Engineer: A lone phenylalanine sits just before the glycine tail of our target, the sulfur carrier protein ThiS from Chlorobiaceae. The binder is a nanobody, numbered sequentially along its chain.

Target: MSTIHITLNGQKRELPSGSSVADLLKLESADSLKVAVVVNEQIVRPDDRASHLLQKSDQVEILVFAGGG

Starting nanobody: EVQLVESGGGLVQPGGSLTLSCAASGFTVSSYIMAWYRQAPGKKRELVAGITTSGNKGYMDSVKGRFTISRDNAKNSVYLQMNSLRAEDTAVYYCATNLRGPDALTDDGYDLDLWGQGTLVTVSS

Predicted starting complex, target first:
Amino acid sequence: MSTIHITLNGQKRELPSGSSVADLLKLESADSLKVAVVVNEQIVRPDDRASHLLQKSDQVEILVFAGGG
Amino acid sequence: EVQLVESGGGLVQPGGSLTLSCAASGFTVSSYIMAWYRQAPGKKRELVAGITTSGNKGYMDSVKGRFTISRDNAKNSVYLQMNSLRAEDTAVYYCATNLRGPDALTDDGYDLDLWGQGTLVTVSS
Repeated sequence: MSTIHITLNGQKRELPSGSSVADLLKLESADSLKVAVVVNEQIVRPDDRASHLLQKSDQVEILVFAGGG
Repeated sequence: EVQLVESGGGLVQPGGSLTLSCAASGFTVSSYIMAWYRQAPGKKRELVAGITTSGNKGYMDSVKGRFTISRDNAKNSVYLQMNSLRAEDTAVYYCATNLRGPDALTDDGYDLDLWGQGTLVTVSS
């Protein structure tokens, strides 16, 4: 089993181990949005998202309109 | 009329501290995602820190651990506490939000519709 759990916008989310921030955005259908993304209170800029690997228990905020618009 | 007014900028030595304030009028800051952006001369504007309606915070990598964003709902204000200042922190700092569009922040402030006038922070020996 190669999965991790993170918190995404206050909700638990399971991801494959080794997933990047870019991978998460794709899974959430948010990869085309020009929005800020925060991991553990650190802004992860677009240029860094493919190389920023998520870790178990990471706190992720995709700073988007509440309720999925 | 809705507006944001920043204050607290100034000249400070490296290693020093400043507190920036952003006073809002015409709307309630706790109902919107709020942010500080900065722009140095000749540079692109960048997101420094943001605070969500639920109080979650985010910081650009180079300021994390040195800067703290906070919100005081009673004073309808947002603050940026800046410690351990460096020359590269020299910039005009802006408070901003998006009143009419999505409740979202962007890396350079694209599509944000409400901005303060900015307050200059100069870090120089």

Analyst: All structures and outcomes here are model predictions, untested by experiment. Each mutant is compared with the reference, the best design so far.

Engineer: What does D to F at position 103, in CDR3, do?

Analyst: It is predicted to diminish binding. D103 rests against target F65 and shares a backbone hydrogen bond with it. The mutant cannot be placed reliably, so contacts offer no explanation.

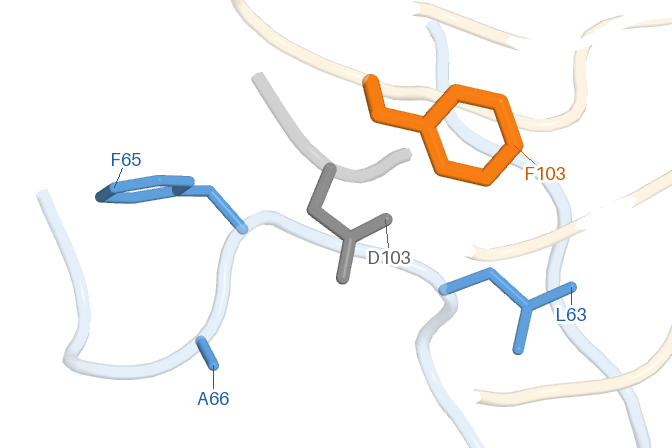
D to F at position 103, overlaid on the earlier pose near target L63, F65 and A66, with the old side chain gray, the new orange and target residues blue. Only one of the repeated predictions is pictured each time, with dashes for its possible hydrogen bonds; the discussion ignores those that don't recur across predictions.

Engineer: And G to Y at position 101, in the same loop?

Analyst: A predicted gain, and the new reference. Glycine has no steady contact, while tyrosine lies against target F65 and A66 and hydrogen-bonds to the A66 backbone. Binder A104 and D111 also reach F65. Covering this hydrophobic patch apparently outweighs losing backbone bonds from D103 to F65 and from L105 to target L63.

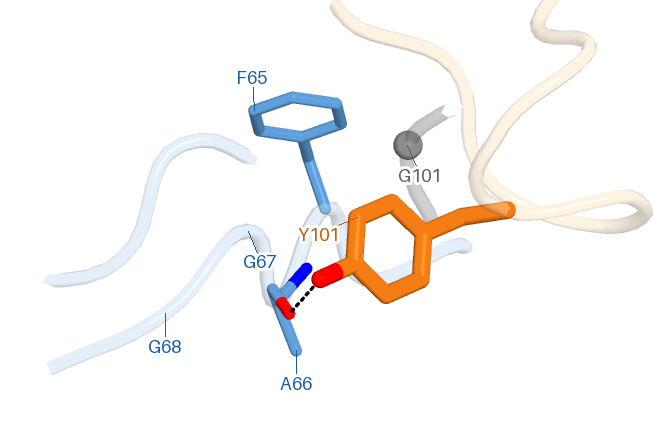
G to Y at position 101 near target F65 and A66, with the old binder overlaid on the new pose.

Engineer: What about I to A at position 33, in CDR1, with N to R at position 56, in CDR2?

Analyst: The pair scores above the reference and is kept. A33 gives up isoleucine's contact with target L63, while R56 replaces a hydrogen bond to target E61 with a salt bridge. Binder L105 regains its backbone bond to L63. Charge pairing plausibly helps, but neither change is isolated.

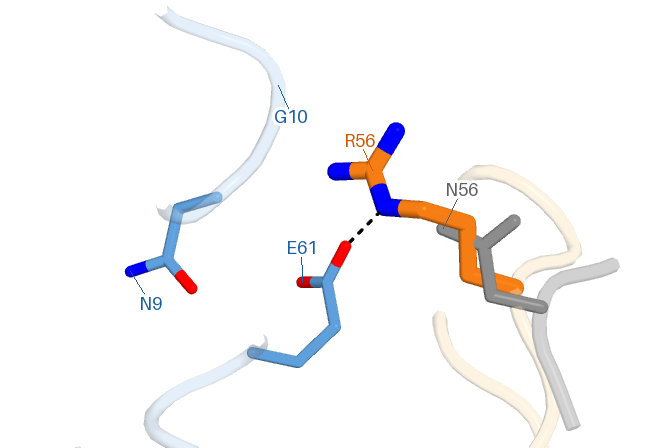
N to R at position 56 near target N9, G10 and E61.

Engineer: Take R to G at position 56, L to Y at position 105 and D to L at position 107.

Analyst: A large predicted loss, with no dependable pose. In the reference, R56 and D107 form salt bridges with target E61 and R49, and L105 nestles against target L63. Removing both charges while enlarging 105 may be too disruptive.

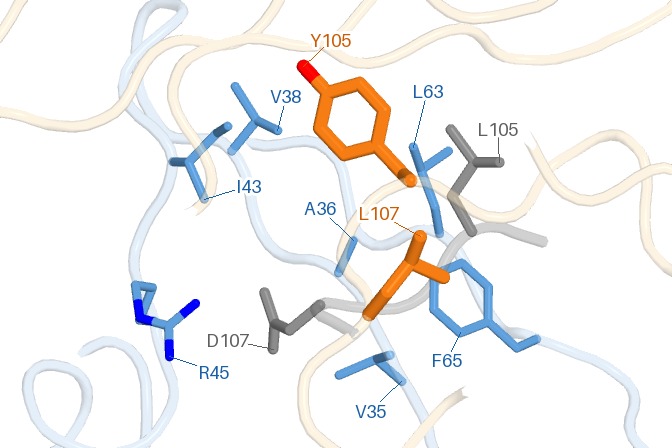
L to Y at position 105 and D to L at position 107 near target A36, I43 and L63.

Engineer: How about T to I at position 106, in CDR3?

Analyst: It scores far below the reference. Either side chain touches target K34, but neighboring L105 loses its backbone bond to target L63. A larger, nonpolar residue may shift the loop, though the contacts hardly explain so big a drop.

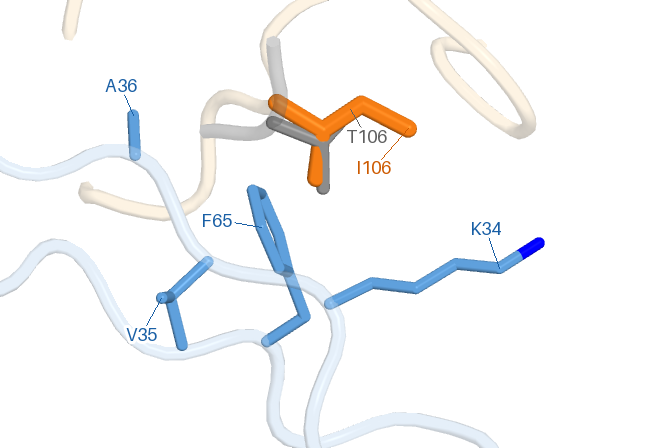
T to I at position 106 near target K34, V35 and A36.

Engineer: Y to L at position 59, in CDR2, plus D to G at position 108, in CDR3?

Analyst: Together they are predicted to diminish binding. L59 keeps the backbone bonds to target E41 and I43. However, glycine removes D108's salt bridge with target K34 and may loosen CDR3, where L105 loses its bond to target L63.

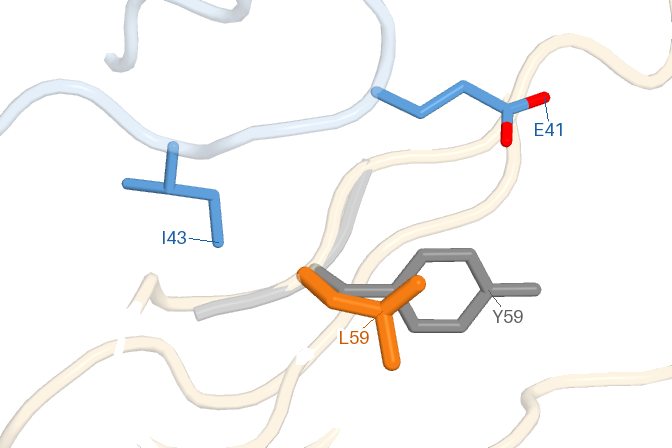
Y to L at position 59 near target E41 and I43.

Engineer: What does D to F at position 103 do in the current reference?

Analyst: It scores about level and is not kept. D103 now only grazes the target, and phenylalanine leans on target A66. The change may cost less than before because D103's hold on target F65 is already gone.

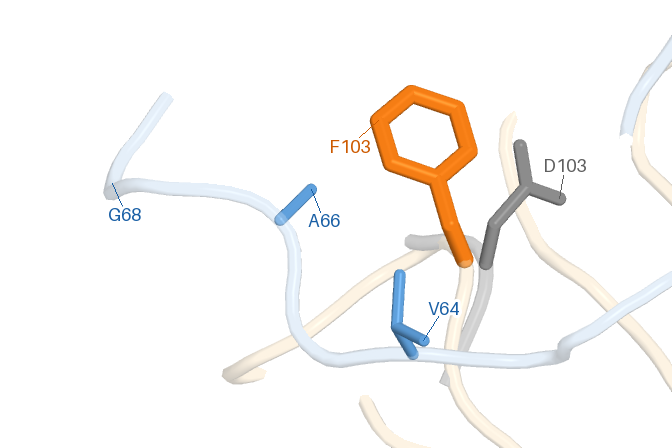
D to F at position 103 near target V64, A66 and G68.

Engineer: R to H at position 56, with D to Y at position 107?

Analyst: A predicted loss. Histidine hydrogen-bonds to target E61, and tyrosine lies along target I43, R45 and P46, but the salt bridges to E61 and R49 disappear, as does binder L105's bond to target L63. The new contacts seem a poor trade for paired charges.

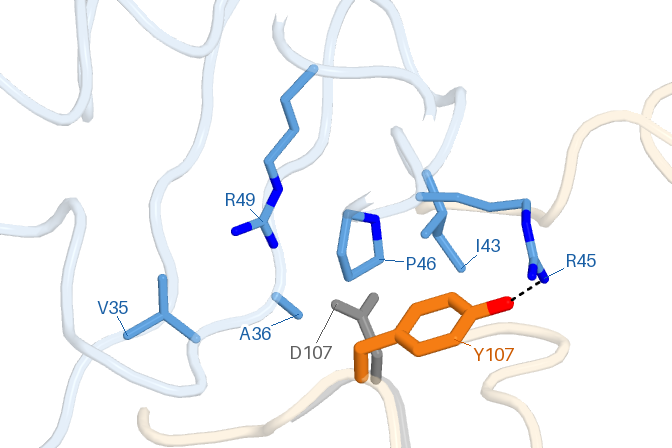
D to Y at position 107 near target I43, R45, P46 and R49.

Engineer: Consider Y to W at position 59 and Y to F at position 110, in CDR3.

Analyst: These are predicted to diminish binding sharply. W59 keeps its backbone bonds and adds contact with target E41, while F110 still meets target K34. Binder K64 loses contact with target Q42, and L105 its bond to target L63. Tryptophan's bulk or the missing hydroxyls could be responsible.

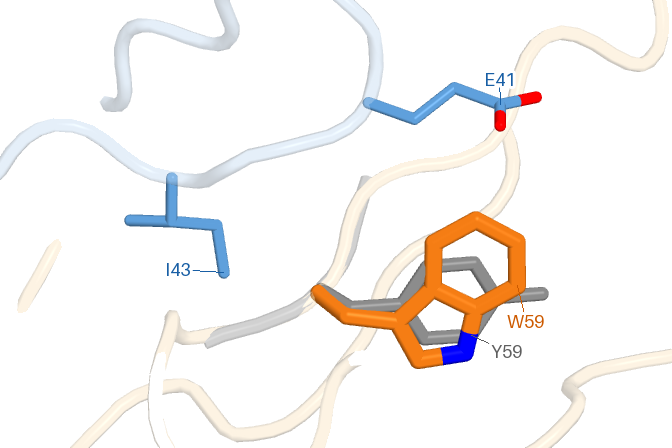
Y to W at position 59 near target E41 and I43.

Engineer: R to D at position 56, alone?

Analyst: That mutant scores below the reference. Aspartate still touches target E61, but the salt bridge gives way to neighboring negative charges, which presumably repel.

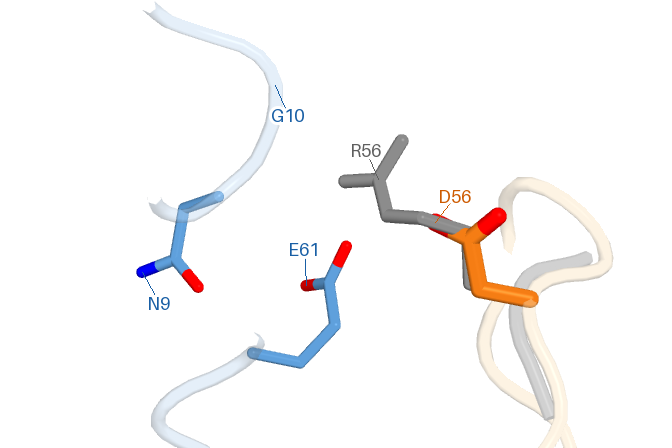
R to D at position 56 near target N9, G10 and E61.

Engineer: And R to E at position 56?

Analyst: Also a predicted loss. Glutamate is longer but likewise puts its acid beside target E61, suggesting that charge matters more than reach.

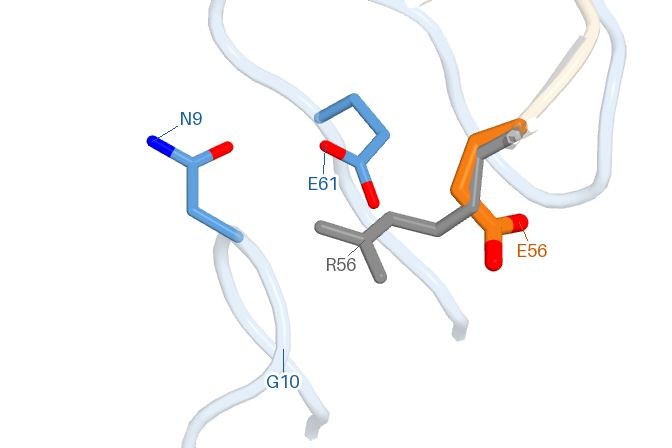
R to E at position 56 near target N9, G10 and E61.

Engineer: What happens with Y to P at position 59?

Analyst: It scores far below the reference and has no trustworthy placement. Y59 pairs its backbone with target E41 and I43. Proline lacks the amide hydrogen such pairing needs and restricts the backbone, which probably breaks the arrangement.

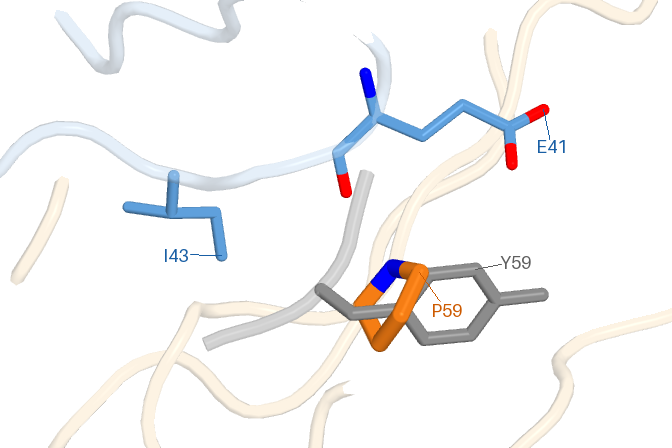
Y to P at position 59, overlaid on the earlier pose near target E41 and I43.

Engineer: Next door, G to F at position 58?

Analyst: It is predicted to diminish binding. Glycine only brushes target V38, E41 and I43, whereas phenylalanine presses on these and L63. Binder K64 also loses target Q42. Despite the added contact, the ring may wedge apart a close fit.

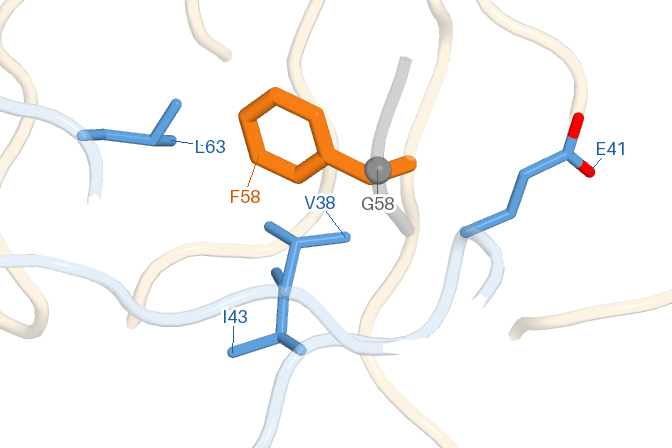
G to F at position 58 near target V38, E41, I43 and L63.

Engineer: Y to V at position 59, D to W at position 103 and D to Y at position 107?

Analyst: The predicted loss is large, and the pose is too uncertain to read. Tyrosine cannot replace D107's salt bridge with target R49, and valine might disturb the backbone pairing at 59, but blame cannot be assigned.

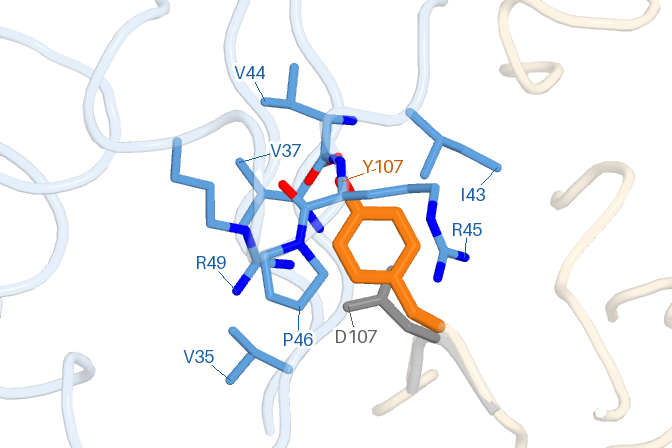
D to Y at position 107, overlaid on the earlier pose near target I43, P46 and R49.

Engineer: S to E at position 54, in CDR2, Y to F at position 59 and D to F at position 103?

Analyst: This combination is predicted to boost binding and becomes the reference. Position 54 has no steady contact either way, F59 preserves the backbone bonds to target E41 and I43, and F103 reaches target A66. Since F103 alone is neutral in this background, the other changes probably contribute, though the contacts don't show how.

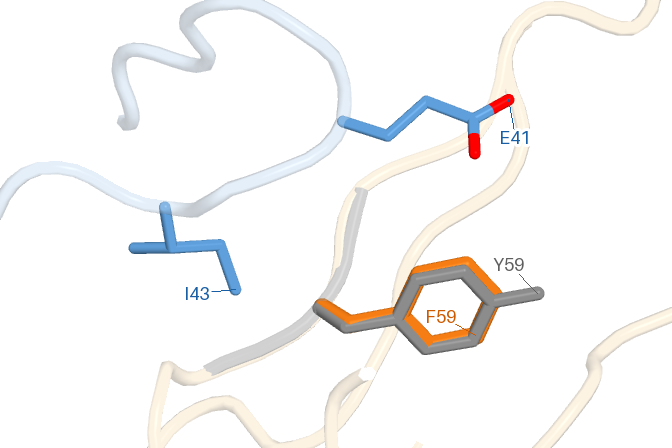
Y to F at position 59 near target E41 and I43.

Engineer: In CDR3, R to E at position 100 with L to I at position 105?

Analyst: A predicted gain, so both carry forward. Neither residue at 100 steadily touches the target. L105 by now contacts target L63 but bonds only to A36. Isoleucine makes backbone bonds to both and fits against target L63 and F65. Its branching may suit that patch, although the charge reversal at 100 could also matter.

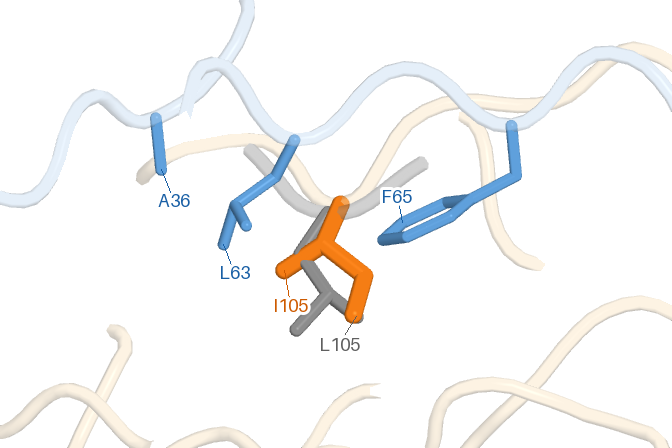
L to I at position 105 near target A36, L63 and F65.

Engineer: F to Y at position 59, F to Y at position 103 and I to L at position 105?

Analyst: The mutant scores below the reference. Position 59 keeps its bonds. In the reference, F103 now touches target F65 and bonds to its backbone, but Y103 sits against target A66 instead. L105 also lacks isoleucine's F65 contact, so a poorer grip on that ring is a likely cause.

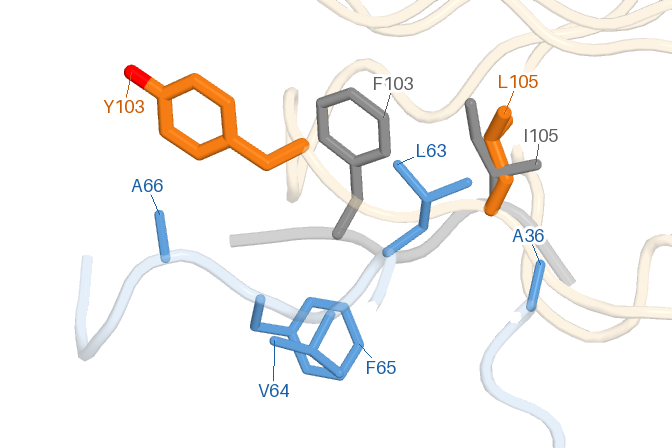
I to L at position 105 and F to Y at position 103 near target L63, F65 and A66.

Engineer: T to Y at position 53, in CDR2, with Y to V at position 101?

Analyst: They are predicted to diminish binding. T53 has no steady contact, and tyrosine there merely skims target G67 and G68. Valine gives up Y101's contacts with target F65, A66 and G67, probably because it is too short. Binder F103 picks up A66, apparently without compensating.

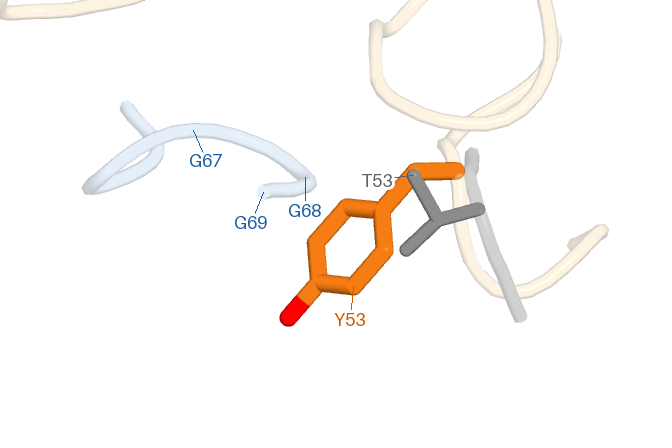
T to Y at position 53 near target G67, G68 and G69.

Engineer: Which design comes out best?

Analyst: The one carrying A33, E54, R56, F59, E100, Y101, F103 and I105. It scores far above the start, with a confidently predicted interface.

Final nanobody: EVQLVESGGGLVQPGGSLTLSCAASGFTVSSYAMAWYRQAPGKKRELVAGITTEGRKGFMDSVKGRFTISRDNAKNSVYLQMNSLRAEDTAVYYCATNLEYPFAITDDGYDLDLWGQGTLVTVSS

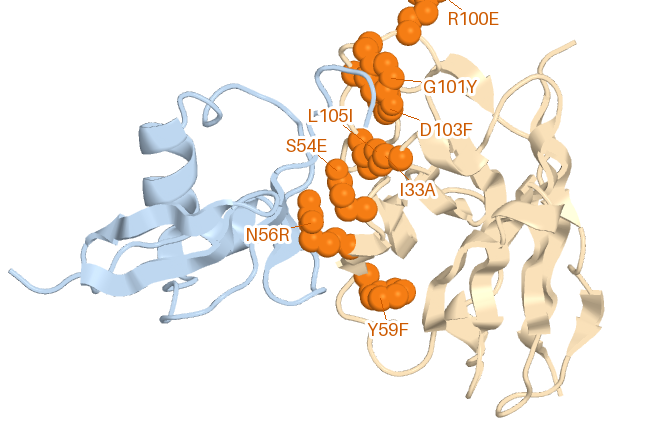
The final complex, with the target pale blue, the binder pale orange and side chains that differ from the start as orange spheres.

Engineer: So what does this target want from a binder?

Analyst: The predictions favor hydrophobic cover around target L63, F65 and A66, from tyrosine at 101 and isoleucine at 105, with phenylalanine at 103 depending on its neighbors. They favor backbone pairing from 105 to target A36 and L63, and from 59, with phenylalanine or tyrosine there, to target E41 and I43. They also favor complementary charges: R56 facing target E61, and D107 facing target R49.

They disfavor acids at 56, a bulky ring at 58, proline at 59 and isoleucine in place of T106. On the weaker evidence of combined changes, they also argue against tryptophan at 59, shortening 101 and removing the acids at 107 or 108.